# Antibody Fv variants against a Toprim domain-containing protein

The target is a Toprim domain-containing protein from Bacillota, possibly a single domain of it.

Target sequence: MNVARKVIIVEGKTDKRRLLELLAEPVEVICTYGTLSEAKIEDMIVPLQVEEDVYILVDADDAGNKMRSQLKRELPNARHLYTRRMYREVATTPVDYLIEVLAKAHFEIKTDYLL

Starting Fv, numbered sequentially along each chain: VH: EVQLVESGGGLVQPGGSLRLSCAASGFTFSDYDMNWVRQAPGKGLEWVGEIIFGGYVGTTHYAESVKGRFTISRDDSKNSLYLQMNSLKTEDTAVYYCARELFGRNLDSDYEYGLDPWGQGTTVTVSS VL: DIVMTQTPLSLSVTPGQPASISCKSSQSLDDPYYGGYLNWVLQKPGQSPQRLIYEVSNRASGVPDRFSGSGSGTDFTLKISRVEAEDVGVYYCMQDRGLPTFGQGTKLEIK

Here is the predicted structure of the unmutated complex.
Amino acid sequence: MNVARKVIIVEGKTDKRRLLELLAEPVEVICTYGTLSEAKIEDMIVPLQVEEDVYILVDADDAGNKMRSQLKRELPNARHLYTRRMYREVATTPVDYLIEVLAKAHFEIKTDYLL
Amino acid sequence: EVQLVESGGGLVQPGGSLRLSCAASGFTFSDYDMNWVRQAPGKGLEWVGEIIFGGYVGTTHYAESVKGRFTISRDDSKNSLYLQMNSLKTEDTAVYYCARELFGRNLDSDYEYGLDPWGQGTTVTVSS
Amino acid sequence: DIVMTQTPLSLSVTPGQPASISCKSSQSLDDPYYGGYLNWVLQKPGQSPQRLIYEVSNRASGVPDRFSGSGSGTDFTLKISRVEAEDVGVYYCMQDRGLPTFGQGTKLEIK
Repeated sequence: MNVARKVIIVEGKTDKRRLLELLAEPVEVICTYGTLSEAKIEDMIVPLQVEEDVYILVDADDAGNKMRSQLKRELPNARHLYTRRMYREVATTPVDYLIEVLAKAHFEIKTDYLL
Repeated sequence: EVQLVESGGGLVQPGGSLRLSCAASGFTFSDYDMNWVRQAPGKGLEWVGEIIFGGYVGTTHYAESVKGRFTISRDDSKNSLYLQMNSLKTEDTAVYYCARELFGRNLDSDYEYGLDPWGQGTTVTVSS
Repeated sequence: DIVMTQTPLSLSVTPGQPASISCKSSQSLDDPYYGGYLNWVLQKPGQSPQRLIYEVSNRASGVPDRFSGSGSGTDFTLKISRVEAEDVGVYYCMQDRGLPTFGQGTKLEIK
């Protein structure tokens, strides 16, 4: 069994599905499912504070930027992955661009998507 | 053969505790999110909670009705899923099922979805 | 939470006749690239639930082709072209776009 060494925080299942389609390594993908309440922060975010390989990939819109700011306060050592504003959502980001973002962060990409 | 077998159900008084187990076989347990679903007598299915795969953090999510009282855990080396139930109430009386979540796994070329398989269920009765 | 509403809640069918079950979700279950997040689950009398259909219209292994699923957005349908005695049980729709939730169930009986 391979132990996942990386965690990616996304907003929902559509984002998770896109990532799992592209990644060739085990990654724990955590969905916030909307607004980060105090309870969600305590239950899902605080346990990640001791982890070294936490990544944040959220939408490039006002709600996503607010969530990213909350996550920065709670996870100061997390790495941030950005999509361009013109794509707005992770789920609608062109596959080639999303692959580039992940590859630059040293994620392994499935060979079907490498040329 | 892919199989899930629950155990640990029984009769318990309100306020008591019980720990359910789910033994998995026939698939790579560590690659899948796992779920608990319950069914009160004569009622429909109610999702209880999940634990995601990865073996690293083991993030969990819970239905509001059980949050703070139930804890899901897994032991990938034993192919086992657990549900620790504390502060039990009579409304927790149900058959409890474990189910494997198919969700386009990171390491799997099969792109199936949904809950499959389900275990046979274990009965929890909370009664004074 | 995404609320799933099934109709009818009970259905009595003459063997060999068709049956249709409706499921409505409180939010769209569509995906921009893939099939939707709608599943059908069957629980036969005295048995545990079993996966019937996933991604709206894909039959699980071993499910007869008389079962078909369709729909998009918030409206979904399960059809049985010719009901057989073995089809009795309770049918649930389930969404897995968010944290999973189930419809109330539709009990199918043979008259």

All structures and outcomes here are computed predictions, not measurements, and real binding may differ.

## Variant 1

The swaps are heavy-chain Tyr56→Asn/Val57→Lys and light-chain Tyr37→Asp. Tyr56 rests against target Ala4 and Glu51, hydrogen-bonding to the latter; Val57 meets target Leu48 and Glu51; Tyr37 lies along target Lys13 and Arg17.

Predicted affinity falls sharply from the start, and the Fv can no longer be placed reliably. Putting polar or charged groups at several packing positions probably costs too much nonpolar contact, though no single swap can be blamed. The starting design remains the incumbent.

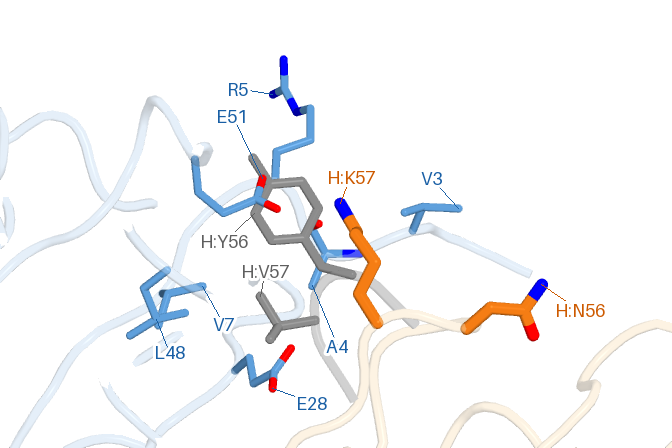
Heavy-chain Tyr56→Asn/Val57→Lys overlaid on the earlier pose, with old side chains gray, new ones orange, and target residues including Ala4, Leu48 and Glu51 blue. The close-ups each come from a single predicted structure, whose polar contacts are dashed; the description keeps to bonds found in a majority of the models.

## Variant 2

Heavy-chain Tyr56→Pro is paired with light-chain Tyr33→Ala. The first tyrosine contacts target Ala4 and Glu51, the second target Arg18.

The pair is predicted to bind more tightly and becomes the incumbent. Pro56 gives up the hydrogen bond but settles against target Arg5, Val7 and Glu51, while Ala33 only grazes target Arg18. Proline's compact, rigid ring may suit this part of CDR-H2, although this comparison alone cannot separate the swaps.

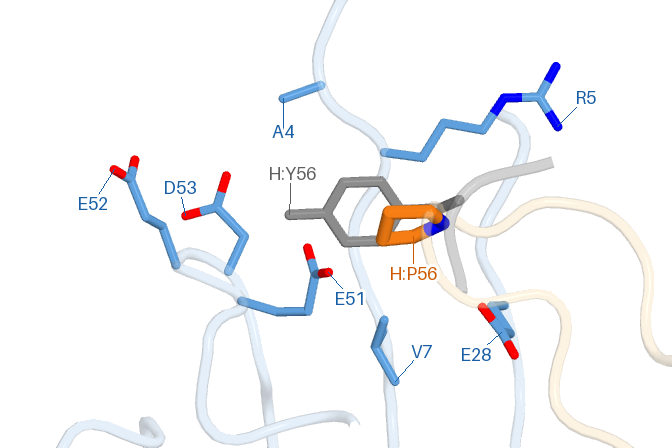
Heavy-chain Tyr56→Pro near target Ala4, Arg5, Val7 and Glu51.

## Variant 3

Light-chain Ala33→Tyr restores the ring where alanine scarcely reaches target Arg18.

Predicted affinity is essentially unchanged, so the incumbent keeps alanine. Tyrosine lies against target Arg18, Ala91 and Thr92 and hydrogen-bonds to the Thr92 backbone, apparently to little advantage. Since this variant differs from the start only by heavy-chain Pro56, the previous gain can be traced to the proline.

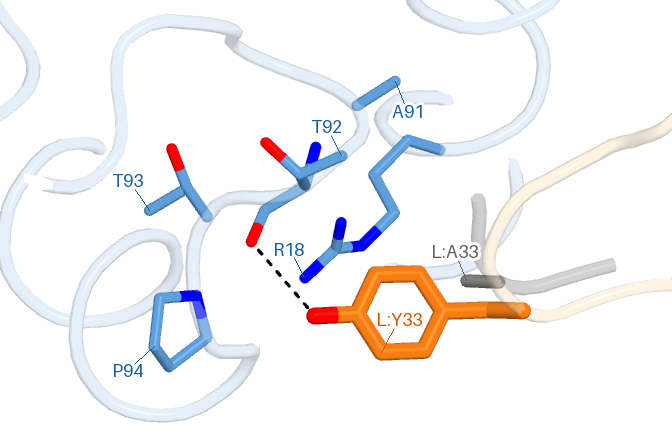
Light-chain Ala33→Tyr beside target Arg18, Ala91 and Thr92.

## Variant 4

Light-chain Gly35→Arg changes a CDR-L1 residue whose backbone hydrogen-bonds to target Arg17.

The result is a large predicted loss, with no dependable model of the complex. Arginine may crowd the loop, disfavor a backbone shape open to glycine, or be repelled by the basic target helix.

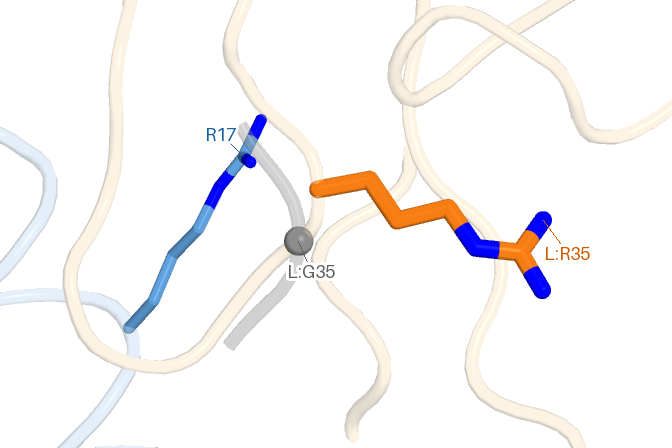
Light-chain Gly35→Arg with target Arg17.

## Variant 5

This variant combines heavy-chain Phe103→Ile with light-chain Ala33→Tyr/Arg97→Lys. Phe103 covers target Lys13, Lys16, Arg17 and Leu20. Ala33 brushes target Arg18, and Arg97 has only glancing contact with target Lys13, Thr14 and Tyr33.

Predicted affinity rises, and all three swaps are carried forward. Ile103 retains target Lys16, Arg17 and Leu20, the restored tyrosine reaches target Arg18, Ala91 and Thr92, and Lys97 stays peripheral. Light-chain Asp31 gains a hydrogen bond to target Thr14, while light-chain Gly35 and Gly98 lose their backbone bonds to the target. Isoleucine may fit the helix surface better, but its contribution is not isolated.

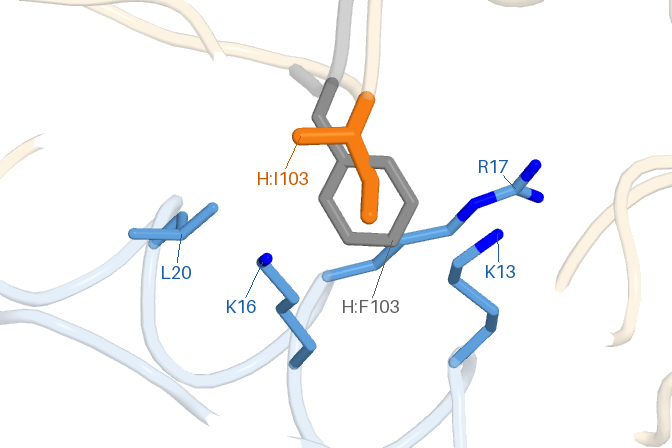
Heavy-chain Phe103→Ile against target Lys13, Lys16, Arg17 and Leu20.

## Variant 6

Light-chain Tyr37→Phe removes a hydroxyl. In the incumbent, this tyrosine sits against target Lys13 and Arg17 and hydrogen-bonds to the backbone and side chain of target Thr14.

The swap is predicted to be helpful and joins the incumbent. Phenylalanine packs against all three residues. Target Arg17 trades its salt bridge with light-chain Glu55 for one with light-chain Asp31 and recovers its bond to light-chain Gly35; heavy-chain Lys67 loses its bridge to target Asp43. The ring seems to matter more than the hydroxyl, whose bonds may not repay the cost of shedding water.

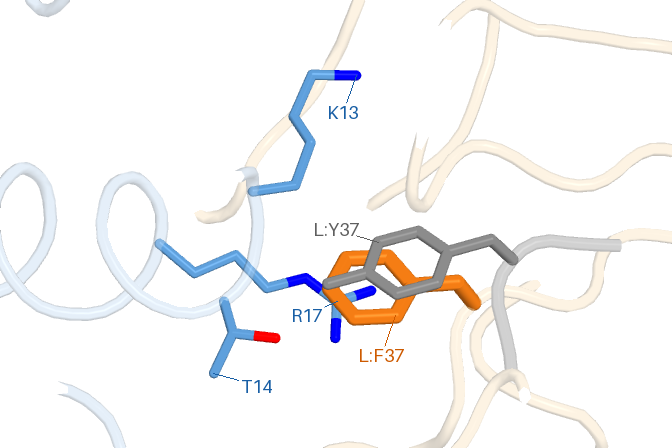
Light-chain Tyr37→Phe among target Lys13, Thr14 and Arg17.

## Variant 7

Heavy-chain Thr59→Ile/Tyr113→Leu alters CDR-H2 and CDR-H3. Thr59 hydrogen-bonds to target Glu28 through both backbone and side chain and touches target Ile30; Tyr113 leans on target Arg17.

Predicted affinity decreases steeply. Ile59 contacts target Ile30, Met44 and Pro47 but loses the Glu28 bonds. Leu113 still meets target Arg17, while heavy-chain Ile103 comes away from target Lys16 and Leu20. Extra nonpolar contact probably cannot replace the polar anchoring, though either swap could be responsible.

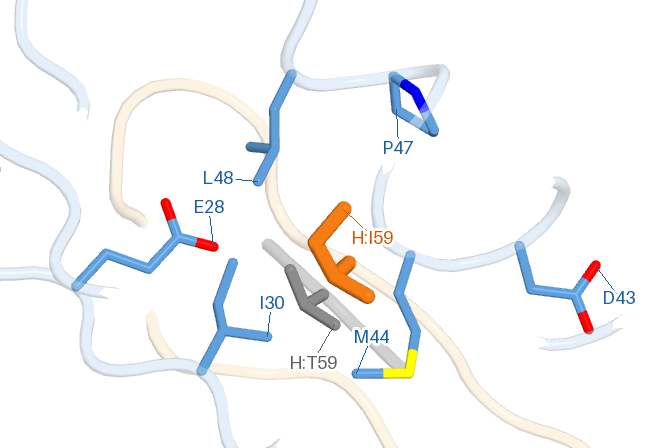
Heavy-chain Thr59→Ile with target Glu28, Ile30, Met44 and Pro47.

## Variant 8

Heavy-chain Gly104→Ser/Arg105→Lys/Leu107→Phe lies within CDR-H3. Gly104 has no lasting contact, Arg105 skims target Leu20 and Glu21, and Leu107 rests on target Glu25 and Pro26.

This variant is predicted to bind more weakly. Ser104 hydrogen-bonds to the backbone of target Glu21, and the Lys105 backbone to target Lys110. However, Phe107 only brushes target Ala24, heavy-chain Ile103 leaves target Leu20, and light-chain Tyr34 loses its bond to target Glu21. The lost packing plausibly outweighs the new polar contacts.

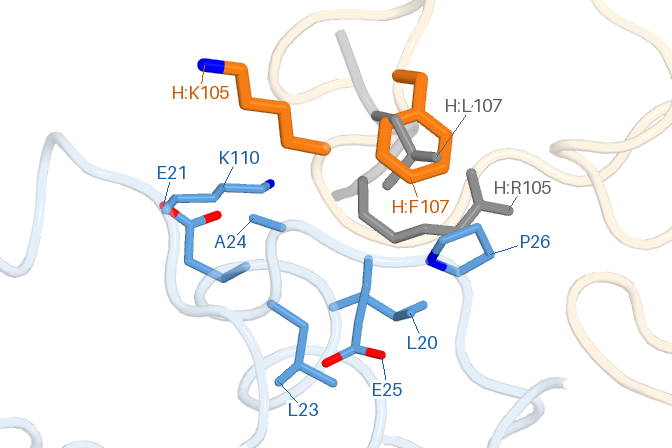
Heavy-chain Arg105→Lys/Leu107→Phe near target Glu21, Ala24, Glu25, Pro26 and Lys110.

## Variant 9

Heavy-chain Gly104→Val accompanies light-chain Tyr34→Gly. Gly104 has no regular target partner, whereas Tyr34 spans target Arg17, Arg18 and Glu21 and hydrogen-bonds to the glutamate.

Together they are predicted to be harmless but no improvement, so the incumbent stands. Neither new residue holds a contact. Elsewhere, heavy-chain Tyr111 and Tyr113 gain hydrogen bonds to target Lys110 and Glu21 respectively, and target Arg17 switches back from light-chain Asp31 to Glu55. These rearrangements may offset the missing ring.

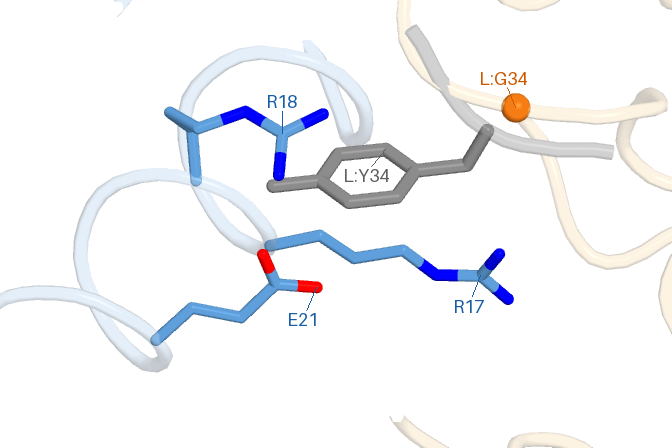
Light-chain Tyr34→Gly facing target Arg17, Arg18 and Glu21.

## Variant 10

The swaps are heavy-chain Pro56→Glu and light-chain Gly98→Val. Pro56 nestles against target Arg5, Val7 and Glu51; Gly98 lies just within reach of target Lys13 and Tyr33.

A large predicted loss follows. Val98 packs against target Tyr33, but Glu56 brings a negative charge close to target Glu51. Heavy-chain Val57 and Gly58 lose their backbone bonds to target Glu28, although heavy-chain Gly55 gains one. Repulsion and a shifted CDR-H2 are likely causes, with a contribution from valine still possible.

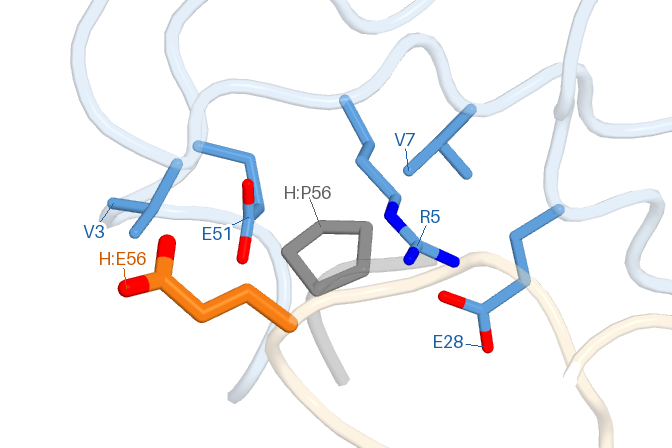
Heavy-chain Pro56→Glu beside target Arg5, Val7, Glu28 and Glu51.

## Variant 11

Heavy-chain Val57→Lys/Ile103→Glu replaces two branched side chains. Val57 touches target Leu48 and bonds through its backbone to target Glu28; Ile103 sits on target Lys16 and Leu20.

Predicted affinity falls far below the incumbent's, and the bound arrangement becomes uncertain. Both positions face a target leucine, so the cost of burying charge is a reasonable explanation.

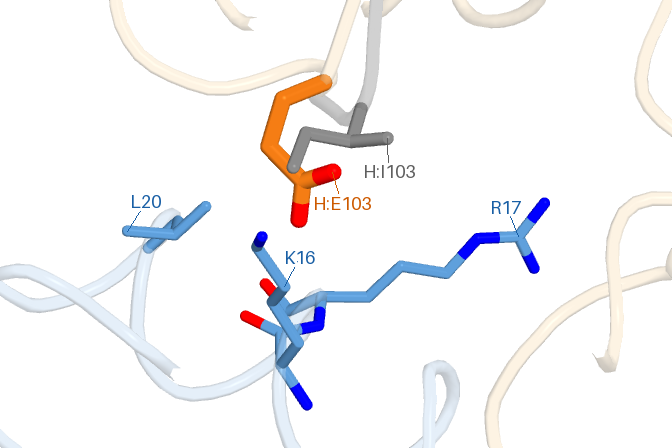
Heavy-chain Ile103→Glu superimposed on the earlier pose, with target Lys16, Arg17 and Leu20.

## Variant 12

Light-chain Phe37→Gln puts an amide in place of the ring contacting target Lys13, Thr14 and Arg17.

The swap is predicted to be very harmful. Glutamine makes only faint contact with target Thr14 and Arg17. Light-chain Asp31 loses its salt bridge to that arginine, and heavy-chain Ile103 slips off target Leu20. A flexible polar side chain probably cannot supply the flat surface that supports the lysine and arginine stems.

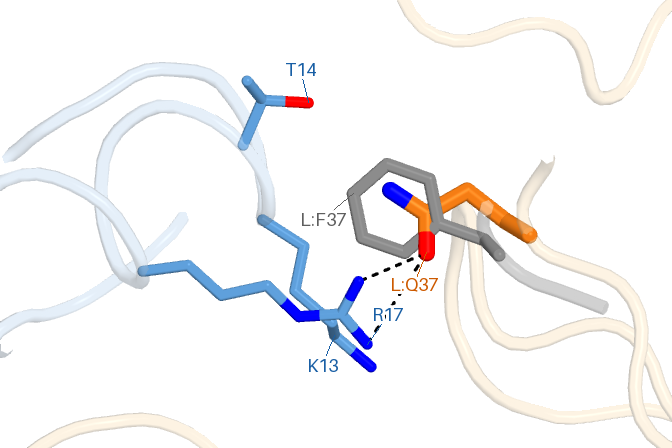
Light-chain Phe37→Gln with target Lys13, Thr14 and Arg17.

## Variant 13

Heavy-chain Ile103→Asp changes only the residue lying on target Lys16 and Leu20.

Predicted affinity decreases greatly, and no trustworthy pose emerges. Although the helix is positively charged, this position appears to need nonpolar contact with leucine and the hydrocarbon part of lysine. That reading also fits the glutamate in variant 11.

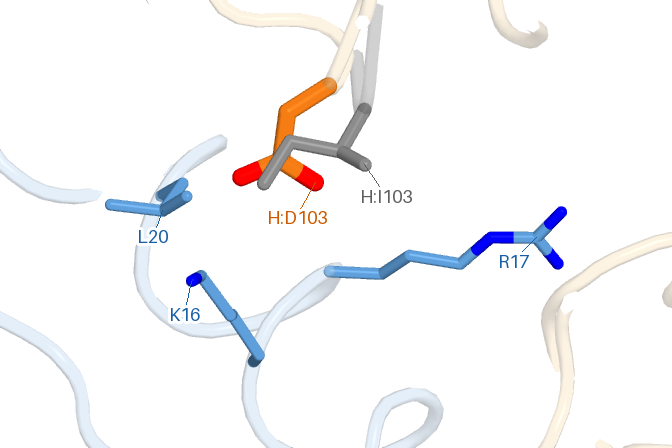
Heavy-chain Ile103→Asp laid over the earlier pose, near target Lys16, Arg17 and Leu20.

## Variant 14

Heavy-chain Phe53→Pro/Gly55→Leu falls in CDR-H2. Phe53 contacts target Leu20, and Gly55 passes lightly by target Arg5 and Glu28.

The variant is predicted to bind much more weakly. Pro53 leaves the leucine and merely grazes target Glu28. Leu55 reaches target Asn2 and makes a backbone bond to target Arg5, but heavy-chain Pro56 loses target Val7 and Glu51, and heavy-chain Val57 its bond to target Glu28. Either swap could be distorting the loop.

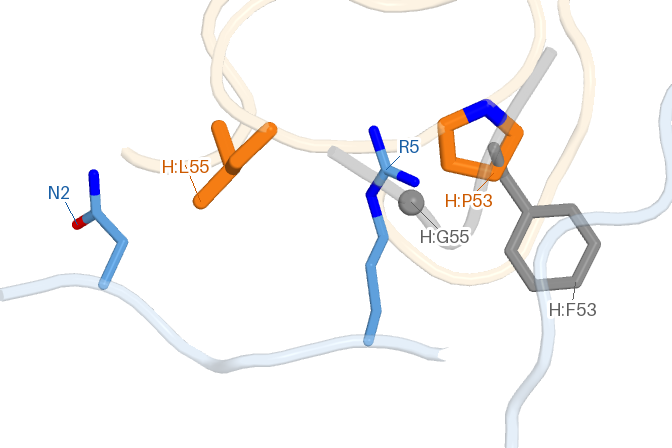
Heavy-chain Phe53→Pro/Gly55→Leu near target Asn2 and Arg5, with the old binder overlaid on the new pose.

## Variant 15

Heavy-chain Gly55→Tyr adds a ring where glycine makes marginal contact with target Arg5 and Glu28.

Predicted affinity falls. Tyrosine reaches target Asn2, while heavy-chain Pro56 parts from target Val7 and heavy-chain Val57 again loses its bond to target Glu28. The resemblance to variant 14 suggests that bulk at position 55 pulls its neighbors out of place.

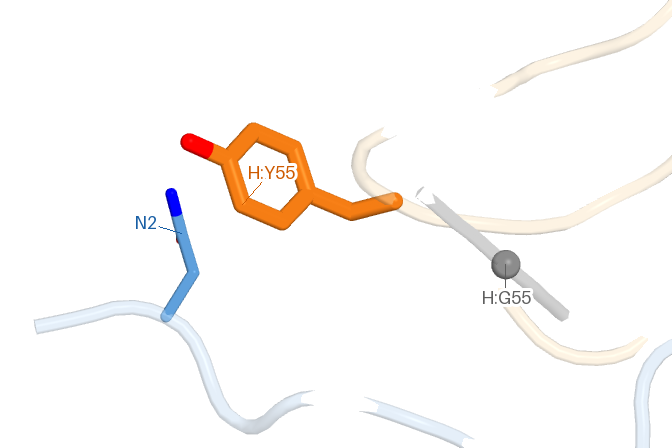
Heavy-chain Gly55→Tyr beside target Asn2, with the old binder superimposed on the new pose.

## Variant 16

Light-chain Tyr34→Gly now appears alone, removing the side chain that spans target Arg17, Arg18 and Glu21.

This brings a predicted loss. Gly34 holds no contact, and light-chain Gly35 loses its bond to target Arg17, although light-chain Asp96 gains a salt bridge there. The tyrosine therefore seems useful. Heavy-chain Val104 apparently compensates in variant 9, but has no direct contact to explain how.

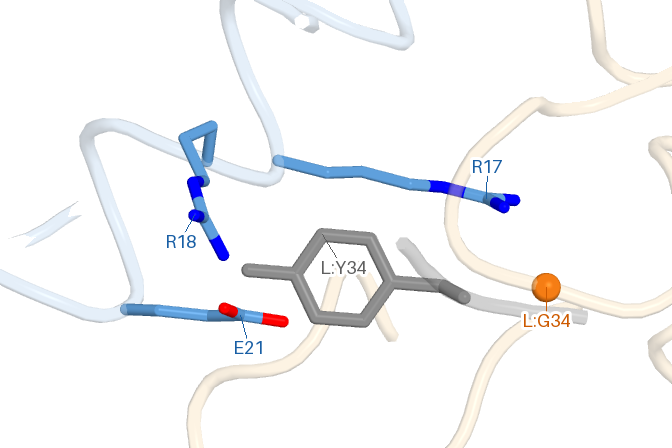
Light-chain Tyr34→Gly alongside target Arg17, Arg18 and Glu21.

## Variant 17

The swaps are heavy-chain Gly54→Asn/Val57→His/Leu107→Met. The backbones of Gly54 and Val57 bond to target Arg5 and Glu28 respectively; Val57 also touches target Leu48, and Leu107 covers target Glu25 and Pro26.

The combination is predicted to be harmful. Asn54 meets target Pro26, and His57 contacts target Pro47, Leu48 and Glu51, adding hydrogen bonds. Yet heavy-chain positions 54, 57 and 58 lose their backbone bonds, and Met107 finds no stable partner. The new contacts probably fail to cover these losses, which cannot be assigned to one swap.

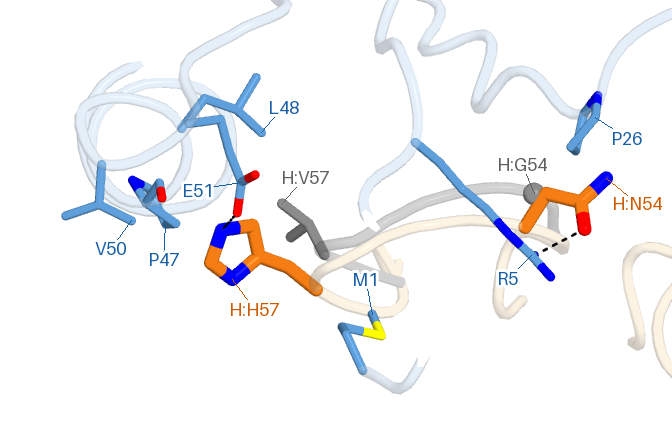
Heavy-chain Gly54→Asn/Val57→His among target Arg5, Pro26, Pro47, Leu48 and Glu51.

## The resulting design

The best design overall is variant 6: VH: EVQLVESGGGLVQPGGSLRLSCAASGFTFSDYDMNWVRQAPGKGLEWVGEIIFGGPVGTTHYAESVKGRFTISRDDSKNSLYLQMNSLKTEDTAVYYCARELIGRNLDSDYEYGLDPWGQGTTVTVSS VL: DIVMTQTPLSLSVTPGQPASISCKSSQSLDDPYYGGFLNWVLQKPGQSPQRLIYEVSNRASGVPDRFSGSGSGTDFTLKISRVEAEDVGVYYCMQDKGLPTFGQGTKLEIK

It differs from the start by heavy-chain Tyr56→Pro/Phe103→Ile and light-chain Tyr37→Phe/Arg97→Lys. It is predicted to bind far more tightly than the start, with moderate confidence in the modelled interface.

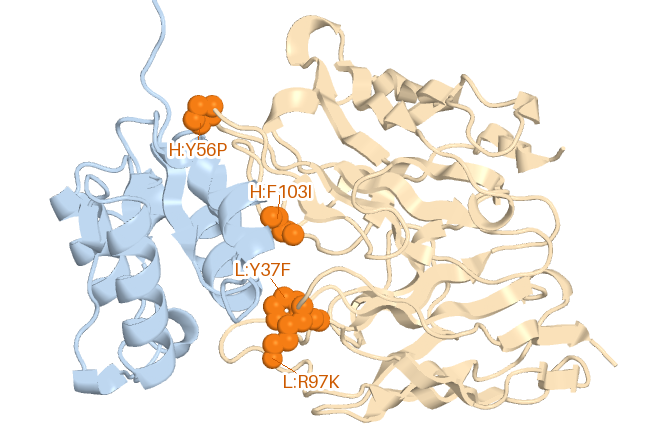
The whole final complex, with the target pale blue, the binder pale orange, and side chains that differ from the start as orange spheres.

## What this target wants from a binder

Along the target helix from Lys13 to Glu21, the predictions favor nonpolar packing: isoleucine at heavy-chain 103 and an aromatic ring at light-chain 37, preferably phenylalanine. Light-chain Tyr34 and Gly35 support this patch. In the final model, heavy-chain Asp33 and Glu101 and light-chain Asp31 pair with target Lys16, Lys13 and Arg17 respectively. Light-chain 33 is more permissive, accepting alanine or tyrosine.

At the target strand around Glu28, the predictions favor a CDR-H2 that keeps its backbone hydrogen bonds. That means heavy-chain glycine at 55 and proline at 56. Retaining heavy-chain Phe53, Gly54, Val57 and Thr59, along with Leu107 in CDR-H3, also looks preferable, though that evidence comes from combined swaps.

The predictions disfavor acids at heavy-chain 103, polar replacements for the ring at light-chain 37, bulk at heavy-chain 55, arginine at light-chain 35 and, probably, negative charge beside target Glu51. New side-chain contacts are not expected to help when they cost the helix packing or the backbone bonds to the strand.